An exposed aspartate sits beside a patch of hydrophobic side chains on the helices of the target, a CARD domain-containing protein from Saganbacteria. A 125-residue nanobody was edited against this surface. Structures and binding effects alike were predicted from modelled interfaces, and none was measured.

Target sequence: MADNDAIIKLQEDIKRFLEVYQVLSPEGKAQFEAQMAGAIKDRDEKTKKLYQALLQAAKDGREIEEAIEEMKKASSS

Starting nanobody: DVQLVESGGGLVQPGGSLRLSCAASGRTSSIYVMGWFRQAPGKAREFVVAIRRDYIEYDAVSLEGRFTISRDNAKNTVYLQINSLRPEDTAVYYCASALFAFSGLTDSKNMYLYWGQGTLVTVSS

This is the structural model for those sequences.
Amino acid sequence: MADNDAIIKLQEDIKRFLEVYQVLSPEGKAQFEAQMAGAIKDRDEKTKKLYQALLQAAKDGREIEEAIEEMKKASSS
Amino acid sequence: DVQLVESGGGLVQPGGSLRLSCAASGRTSSIYVMGWFRQAPGKAREFVVAIRRDYIEYDAVSLEGRFTISRDNAKNTVYLQINSLRPEDTAVYYCASALFAFSGLTDSKNMYLYWGQGTLVTVSS
């Protein structure tokens, strides 16, 4: 399936991921990051890059549109 | 930290039903997904079903709708209703929790940070 189609179907989940990250304590952010790392560790590099870009967007406080752009760029490599 | 305790397992006959419970305690405000996994003897732990805190239930498609998850937020407890039990449903059932949900990742055991000790379900004549 096309990777861009997967990102579009994930838009609501991406929005919640960004929102949840912003309201977490430092301890909660560490747990959130550990959860993401565990969920992607056995995935291919394209998937890892996709969700690593999402995590970086959350850490940078990006809005959903910019986060999706960065995810598309990272997963296209 | 979050603690999860499963209960309700036991011995049942084929065609029977059973309801499992998973009570969460501790820092329960950090829970956004609760899910059920199971592990039969000699097999890998497999995803059964999950429910999000806010909306959208996740179901394991391979289980033909025999498993239903429900939630009691006041008790921080989720339930797994198992109907039309078959011998291949024999397994230790584990409750797990996660901070976020992505469809396509919620079936990965690695997404879940907190796990219960498990409750044994045996389906036998």

Numbering runs sequentially along each chain, not by an antibody scheme. Residues belong to the nanobody unless assigned to the target. Each variant was built on, and compared with, the best design so far, called the current lead.

## Positions 58 and 102

The first variant put glutamate in place of Tyr58, a CDR2 residue without steady target contact, and serine in place of Phe102, which reached from CDR3 to target Leu10, Asp13, Ile14, Phe17, Met36, Tyr51 and Leu54. The pair likely disfavored complex formation. No reliable pose emerged, plausibly because serine could not fill the hydrophobic pocket, although neither edit was tested alone.

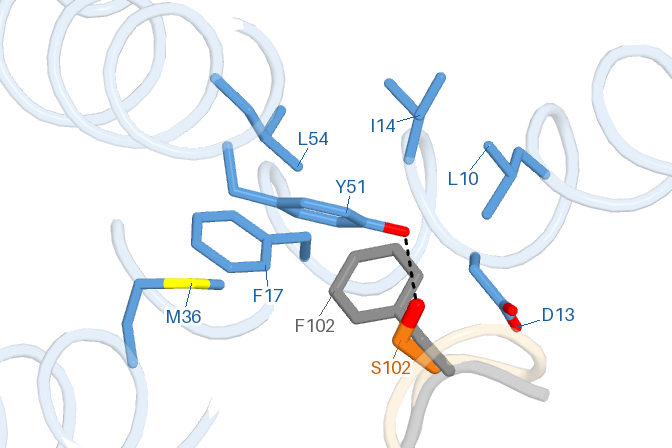
Serine (orange) in place of Phe102 (gray), with target residues in blue, including Leu10, Phe17 and Tyr51. Throughout, dashed lines are the polar contacts of just the one model drawn; only those that persist from model to model count as bonds in the text.

## Positions 55 and 98

Glutamate went in place of Tyr55, which grazed target Glu12 and Asp13, and glutamine in place of Ala98, which grazed target Gln35. These edits were predicted to weaken the interaction. The binder's placement became uncertain, perhaps through repulsion between neighboring acids.

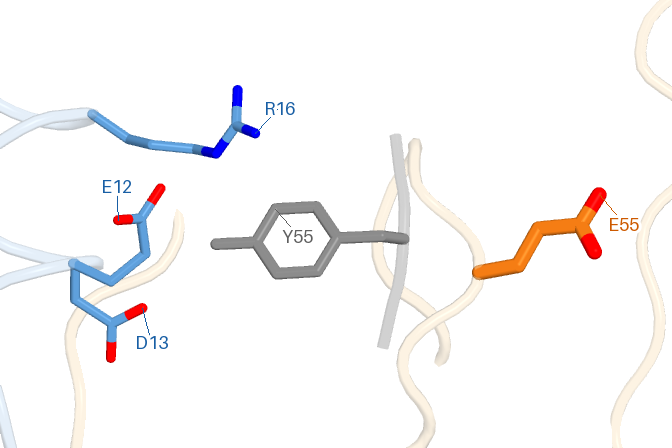
Glutamate in place of Tyr55, overlaid on the earlier pose, with target Glu12, Asp13 and Arg16.

## Positions 108 and 111

In CDR3, glycine went in place of Ser108, which brushed target Ala39 and Arg43, and leucine in place of Met111, which lay against target Ala39 and hydrogen-bonded through backbone to target Gln35. The model suggested higher affinity, making this the current lead. Leu111 kept both contacts and Gly108 only brushed target Arg43. Ser29 gained a backbone bond to target Arg16, and Leu105 reached target Ile40, hinting at better seating.

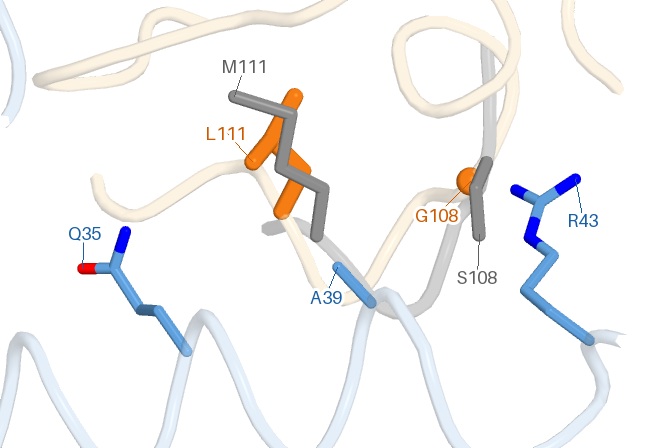
Leucine in place of Met111 and glycine in place of Ser108, with target Gln35, Ala39 and Arg43.

## Positions 32, 52 and 55

Phenylalanine went in place of Tyr32, a CDR1 residue that hydrogen-bonded to target Asp13 and leaned on it and on target Arg16. Glycine in place of Arg52, salt-bridged to that aspartate, and phenylalanine in place of Tyr55, resting on target Lys9, completed the variant. It likely disfavored association. Of the three, only Phe32 retained contact, with target Arg16. New bonds elsewhere apparently could not compensate for stripping the aspartate of two polar partners.

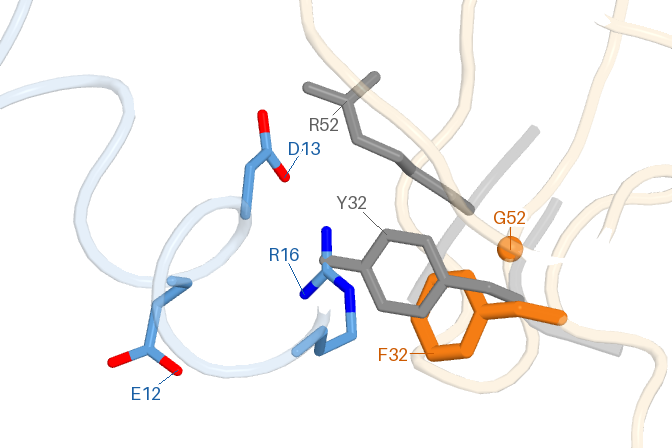
Phenylalanine in place of Tyr32 and glycine in place of Arg52, with target Glu12, Asp13 and Arg16.

## Position 108

Serine returned in place of Gly108, which skimmed target Arg43. This was predicted to strengthen the interaction and gave the current lead. Ser108 rested on target Ala39 and may have steadied the loop. Leu111, now the only difference from the start, evidently explained the earlier gain.

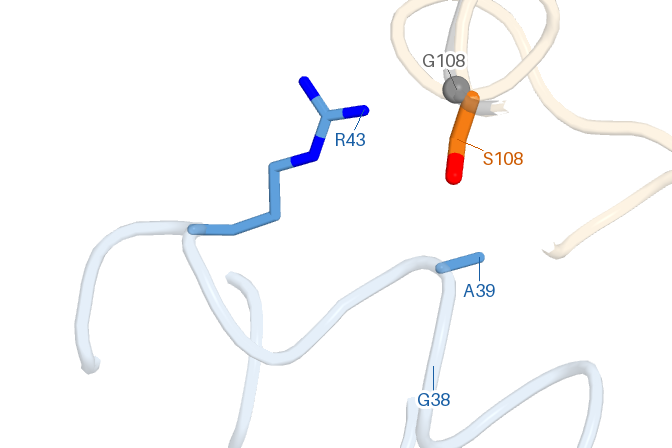
Serine in place of Gly108, with target Gly38, Ala39 and Arg43.

## Positions 110 and 112

Arginines went in place of Asn110, which lay on target Gly38 and hydrogen-bonded to its backbone, and in place of Tyr112, which grazed target Gln35. Modelled affinity fell sharply. No dependable pose remained, perhaps because long cationic side chains fitted poorly against this helix.

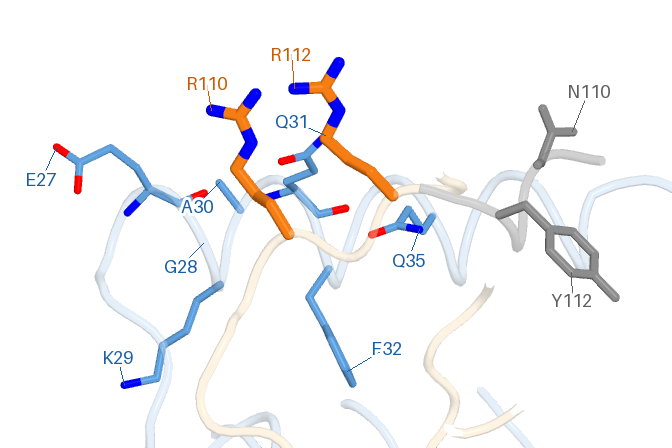
Arginines in place of Asn110 and Tyr112, overlaid on the earlier pose, with target Gln31, Phe32 and Gln35.

## Positions 55, 102 and 103

This variant carried glutamate in place of Tyr55 (contacting target Lys9 and Glu12), arginine in place of the pocket-filling Phe102, and glutamate in place of Ser103 (brushing target Asp13 and Tyr51). The combination likely disfavored complex formation strongly. The model found no convincing pose; burying a charge and adding acids near target acids could both have contributed.

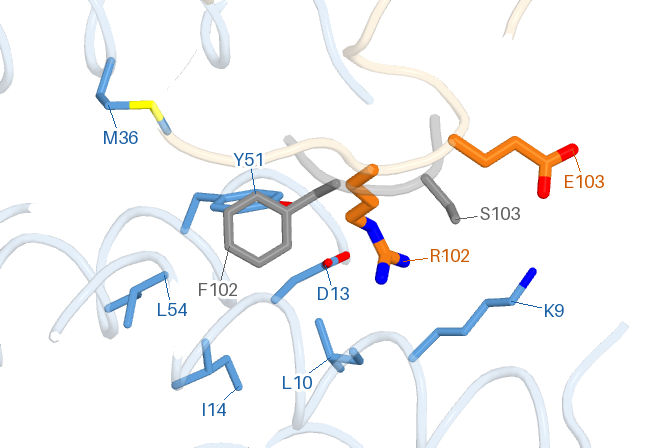
Arginine in place of Phe102 and glutamate in place of Ser103, with target Leu10, Asp13 and Tyr51.

## Position 103

Proline alone went in place of Ser103, with its light contact to target Asp13 and Tyr51. The predicted interaction weakened. Pro103 took over target Leu10 from Phe102, which reached target Leu50 and Met71, suggesting that the constrained backbone had displaced the aromatic ring.

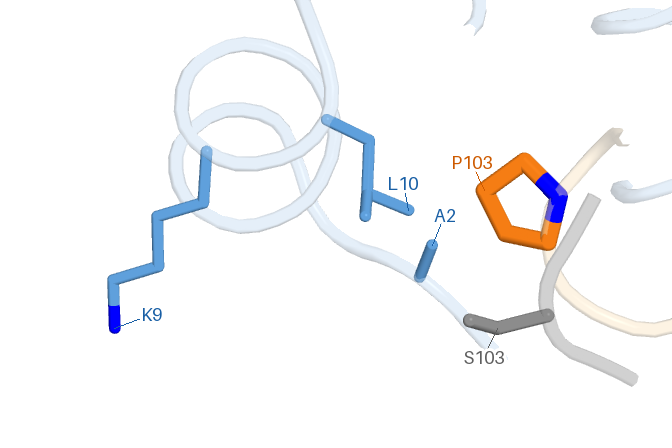
Proline in place of Ser103, with target Ala2, Lys9 and Leu10.

## Positions 56, 106 and 110

Threonine went in place of Ile56 and valine in place of Thr106, neither old residue having steady contact, with aspartate in place of Asn110, the partner of target Gly38. The model indicated higher affinity, and all three were carried forward. Thr56 met target Lys9 as Tyr55 lost its contacts, Val106 stayed clear, and Asp110 lay on the glycine without the hydrogen bond. Arg52 gained a salt bridge to target Glu12, which may have outweighed Asp54's approach to that acid. No single edit could be credited.

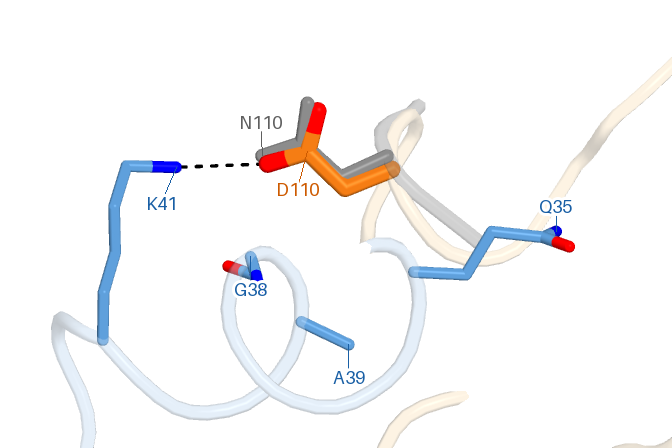
Aspartate in place of Asn110, with target Gln35, Gly38, Ala39 and Lys41.

## Positions 30, 32 and 111

Lysine in place of Ser30 accompanied phenylalanine in place of Tyr32 and methionine in place of Leu111. The old residues hydrogen-bonded to target Arg16, Asp13 and Gln35, respectively. The edits likely disfavored association severely. All three residues lost those bonds, a plausible cause, although Phe32 still touched target Arg16 and Met111 met target Phe32 and Ala39.

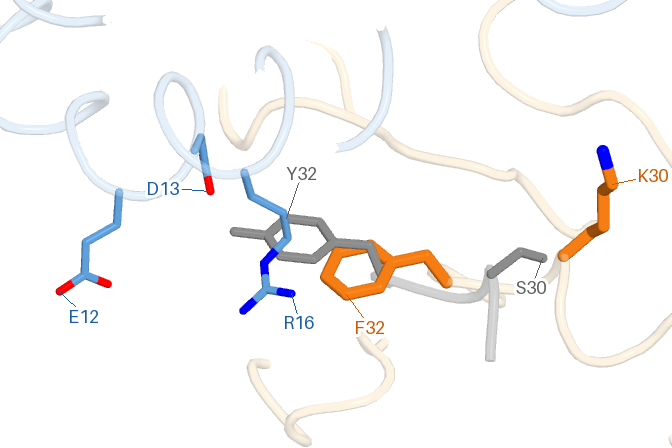
Phenylalanine in place of Tyr32 and lysine in place of Ser30, with target Glu12, Asp13 and Arg16.

## Position 102

Leucine went in place of Phe102, which spanned the pocket from target Leu10 to Leu54. The computed interaction weakened. Leu102 picked up target Met36 but missed target Leu10 and Ile14, and Arg52 lost its bridge to target Glu12. Hydrophobicity without the ring's reach seemed insufficient.

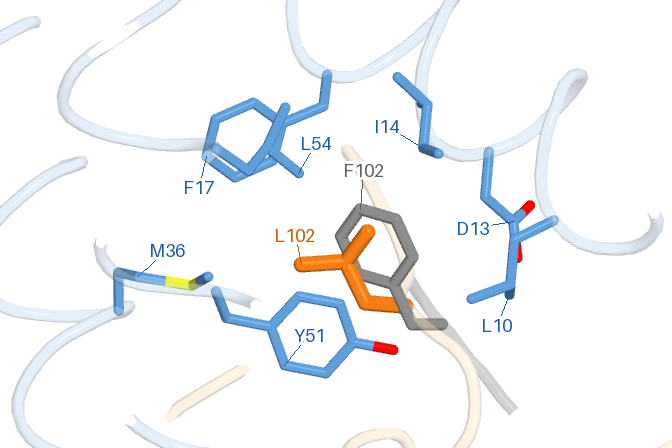
Leucine in place of Phe102, with target Leu10, Ile14, Phe17 and Met36.

## Positions 30, 32 and 110

Glycine went in place of Ser30, lysine in place of Tyr32 and tryptophan in place of Asp110, residues that had engaged target Arg16, Asp13 and Gly38. Predicted affinity was far lower. The pose could not be resolved, possibly because of lysine near the target's arginine or tryptophan's bulk against its helix.

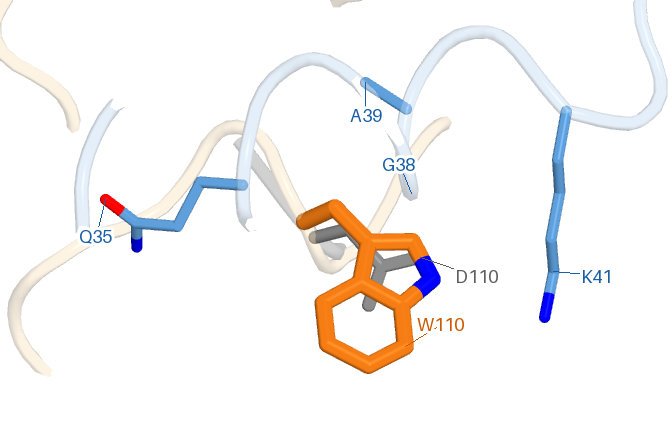
Tryptophan in place of Asp110, with target Gln35, Gly38, Ala39 and Lys41.

## Positions 53 and 108

Lysine went in place of Arg53, close to the like-charged target Arg16, and glycine in place of Ser108, which rested on target Ala39. This likely disfavored complex formation. Lys53 preserved the charge clash, while Gly108 merely skimmed target Arg43, consistent with the earlier preference for serine.

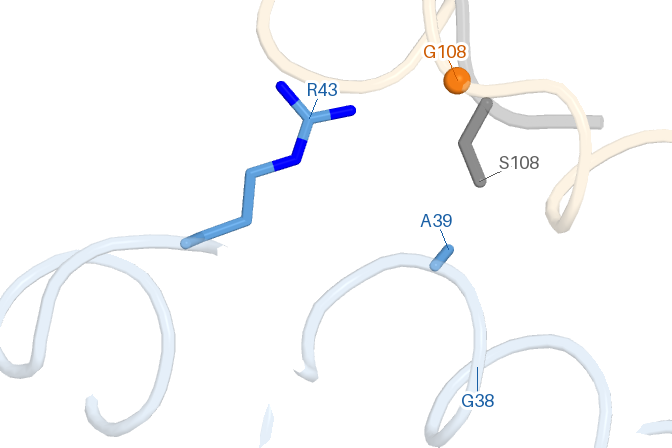
Glycine in place of Ser108, with target Gly38, Ala39 and Arg43.

## Positions 57 and 113

Threonine went in place of Glu57, which lacked steady contact, and asparagine in place of Leu113, which lay across target Gln31 and Gln35. The modelled interaction weakened greatly. Thr57 stayed clear, and Asn113 hydrogen-bonded to target Gln35, apparently a poor exchange for leucine's packing.

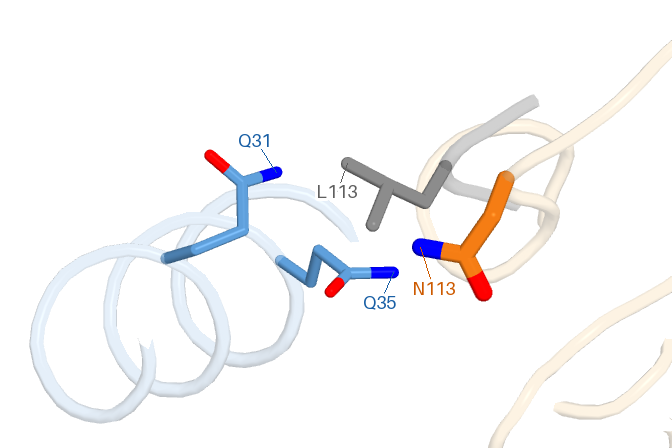
Asparagine in place of Leu113, with target Gln31 and Gln35.

## Position 111

Methionine alone went in place of Leu111, which held a backbone bond to target Gln35. The model suggested much lower affinity. Met111 touched target Ala39 without that bond, and CDR2 lost contacts with target Lys9 and Glu12. Since methionine had made the bond in the starting design, leucine's advantage may have lain in positioning the loop.

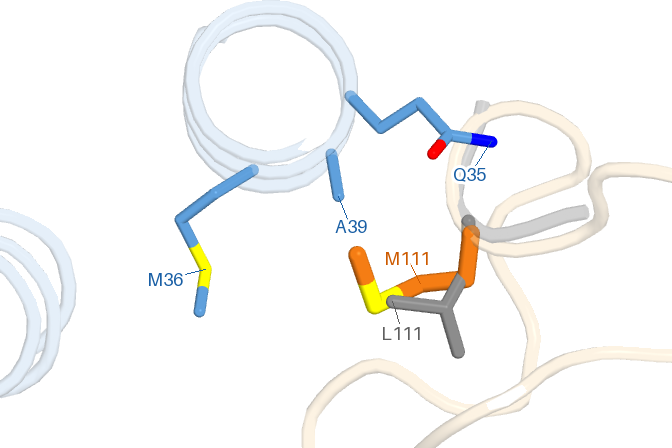
Methionine in place of Leu111, with target Gln35, Met36 and Ala39.

## Positions 56, 110 and 113

Asparagine went in place of Thr56 (on target Lys9), glycine in place of Asp110 (on target Gly38) and phenylalanine in place of Leu113 (on target Gln31 and Gln35). The set likely disfavored association markedly. Phe113 kept both contacts, but Asn56 disengaged, Gly110 only grazed the helix and Arg52 lost target Glu12, so the damage may have been cumulative.

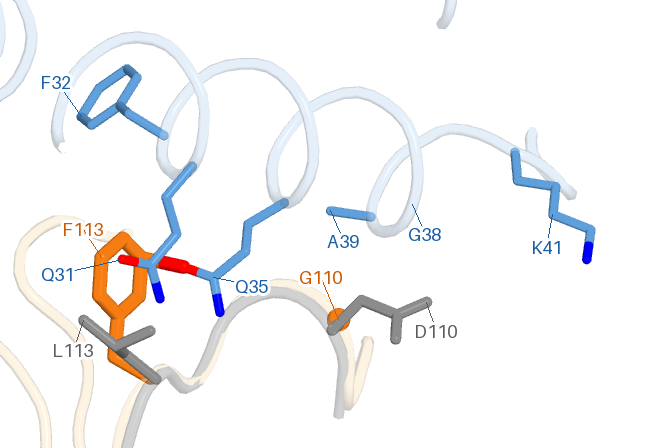
Phenylalanine in place of Leu113 and glycine in place of Asp110, with target Gln31, Gln35 and Gly38.

## Positions 110 and 113

Asparagines went in place of Asp110, on target Gly38, and in place of Leu113, on target Gln31 and Gln35. The predicted interaction became far weaker. Asn110 added hydrogen bonds to target Gln35 and Gly38, but Asn113 scarcely reached the target, again implicating the loss of leucine.

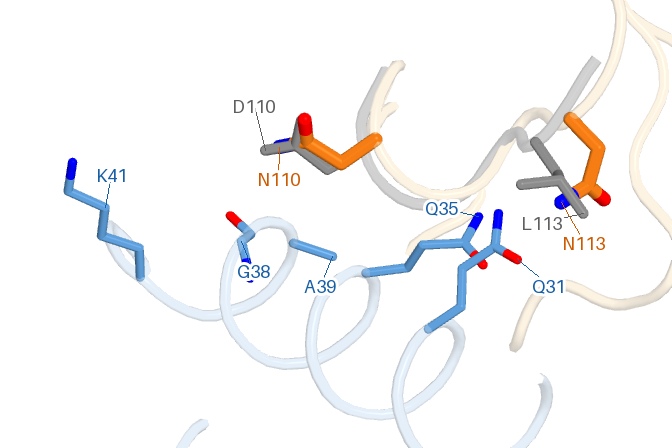
Asparagines in place of Asp110 and Leu113, with target Gln31, Gln35 and Gly38.

## Position 103 in another background

Proline went in place of Ser103, which now only brushed target Asp13. Modelled affinity dropped steeply. Pro103 again claimed target Leu10, while Phe102 lost both target Leu10 and Asp13 and reached target Leu50, pointing to displacement of the ring.

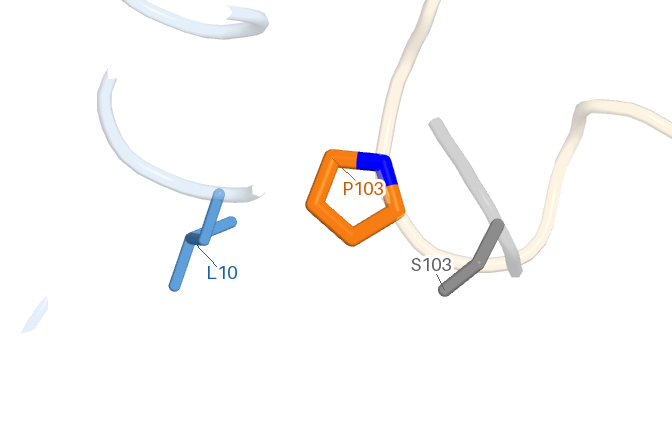
Proline in place of Ser103, with the old binder overlaid on the new pose, beside target Leu10.

## The resulting design

The best design carried threonine in place of Ile56, valine in place of Thr106, aspartate in place of Asn110 and leucine in place of Met111. It was predicted to bind far better than the start, with a confidently modelled interface.

Final nanobody: DVQLVESGGGLVQPGGSLRLSCAASGRTSSIYVMGWFRQAPGKAREFVVAIRRDYTEYDAVSLEGRFTISRDNAKNTVYLQINSLRPEDTAVYYCASALFAFSGLVDSKDLYLYWGQGTLVTVSS

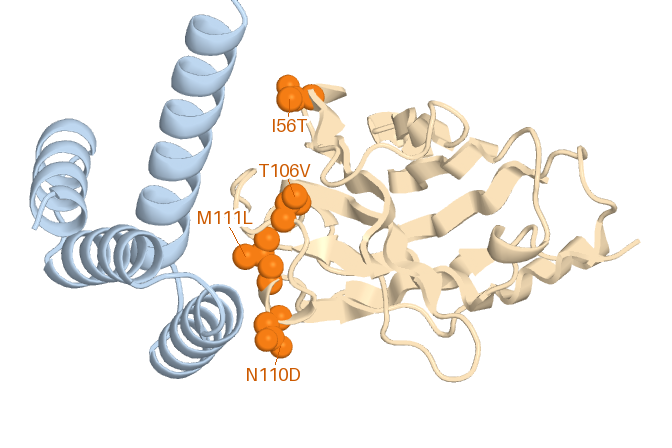
The whole complex, with the target pale blue, the binder pale orange and the changed side chains as orange spheres.

The predictions favored a hydrophobic CDR3 core, with Phe102 filling the pocket around target Leu10, Ile14, Phe17, Tyr51 and Leu54. The unedited Phe100 and Leu105 covered the adjoining surface around target Met36. Along the helix bearing target Gln35 and Ala39, single edits supported leucine at 111 and serine at 108, while combined edits pointed to leucine at 113 and a compact polar residue at 110. At the acidic rim, the favored arrangement paired Tyr32's hydroxyl with target Asp13 and Arg52's charge with target Glu12 and Asp13.

The predictions argued against leucine at 102, proline at 103, glycine at 108 and methionine at 111. Less certainly, since these edits came in groups, they also disfavored polar or charged residues at 102, glutamate at 55, bulk at 110, asparagine at 113 and removal of the aspartate's polar partners.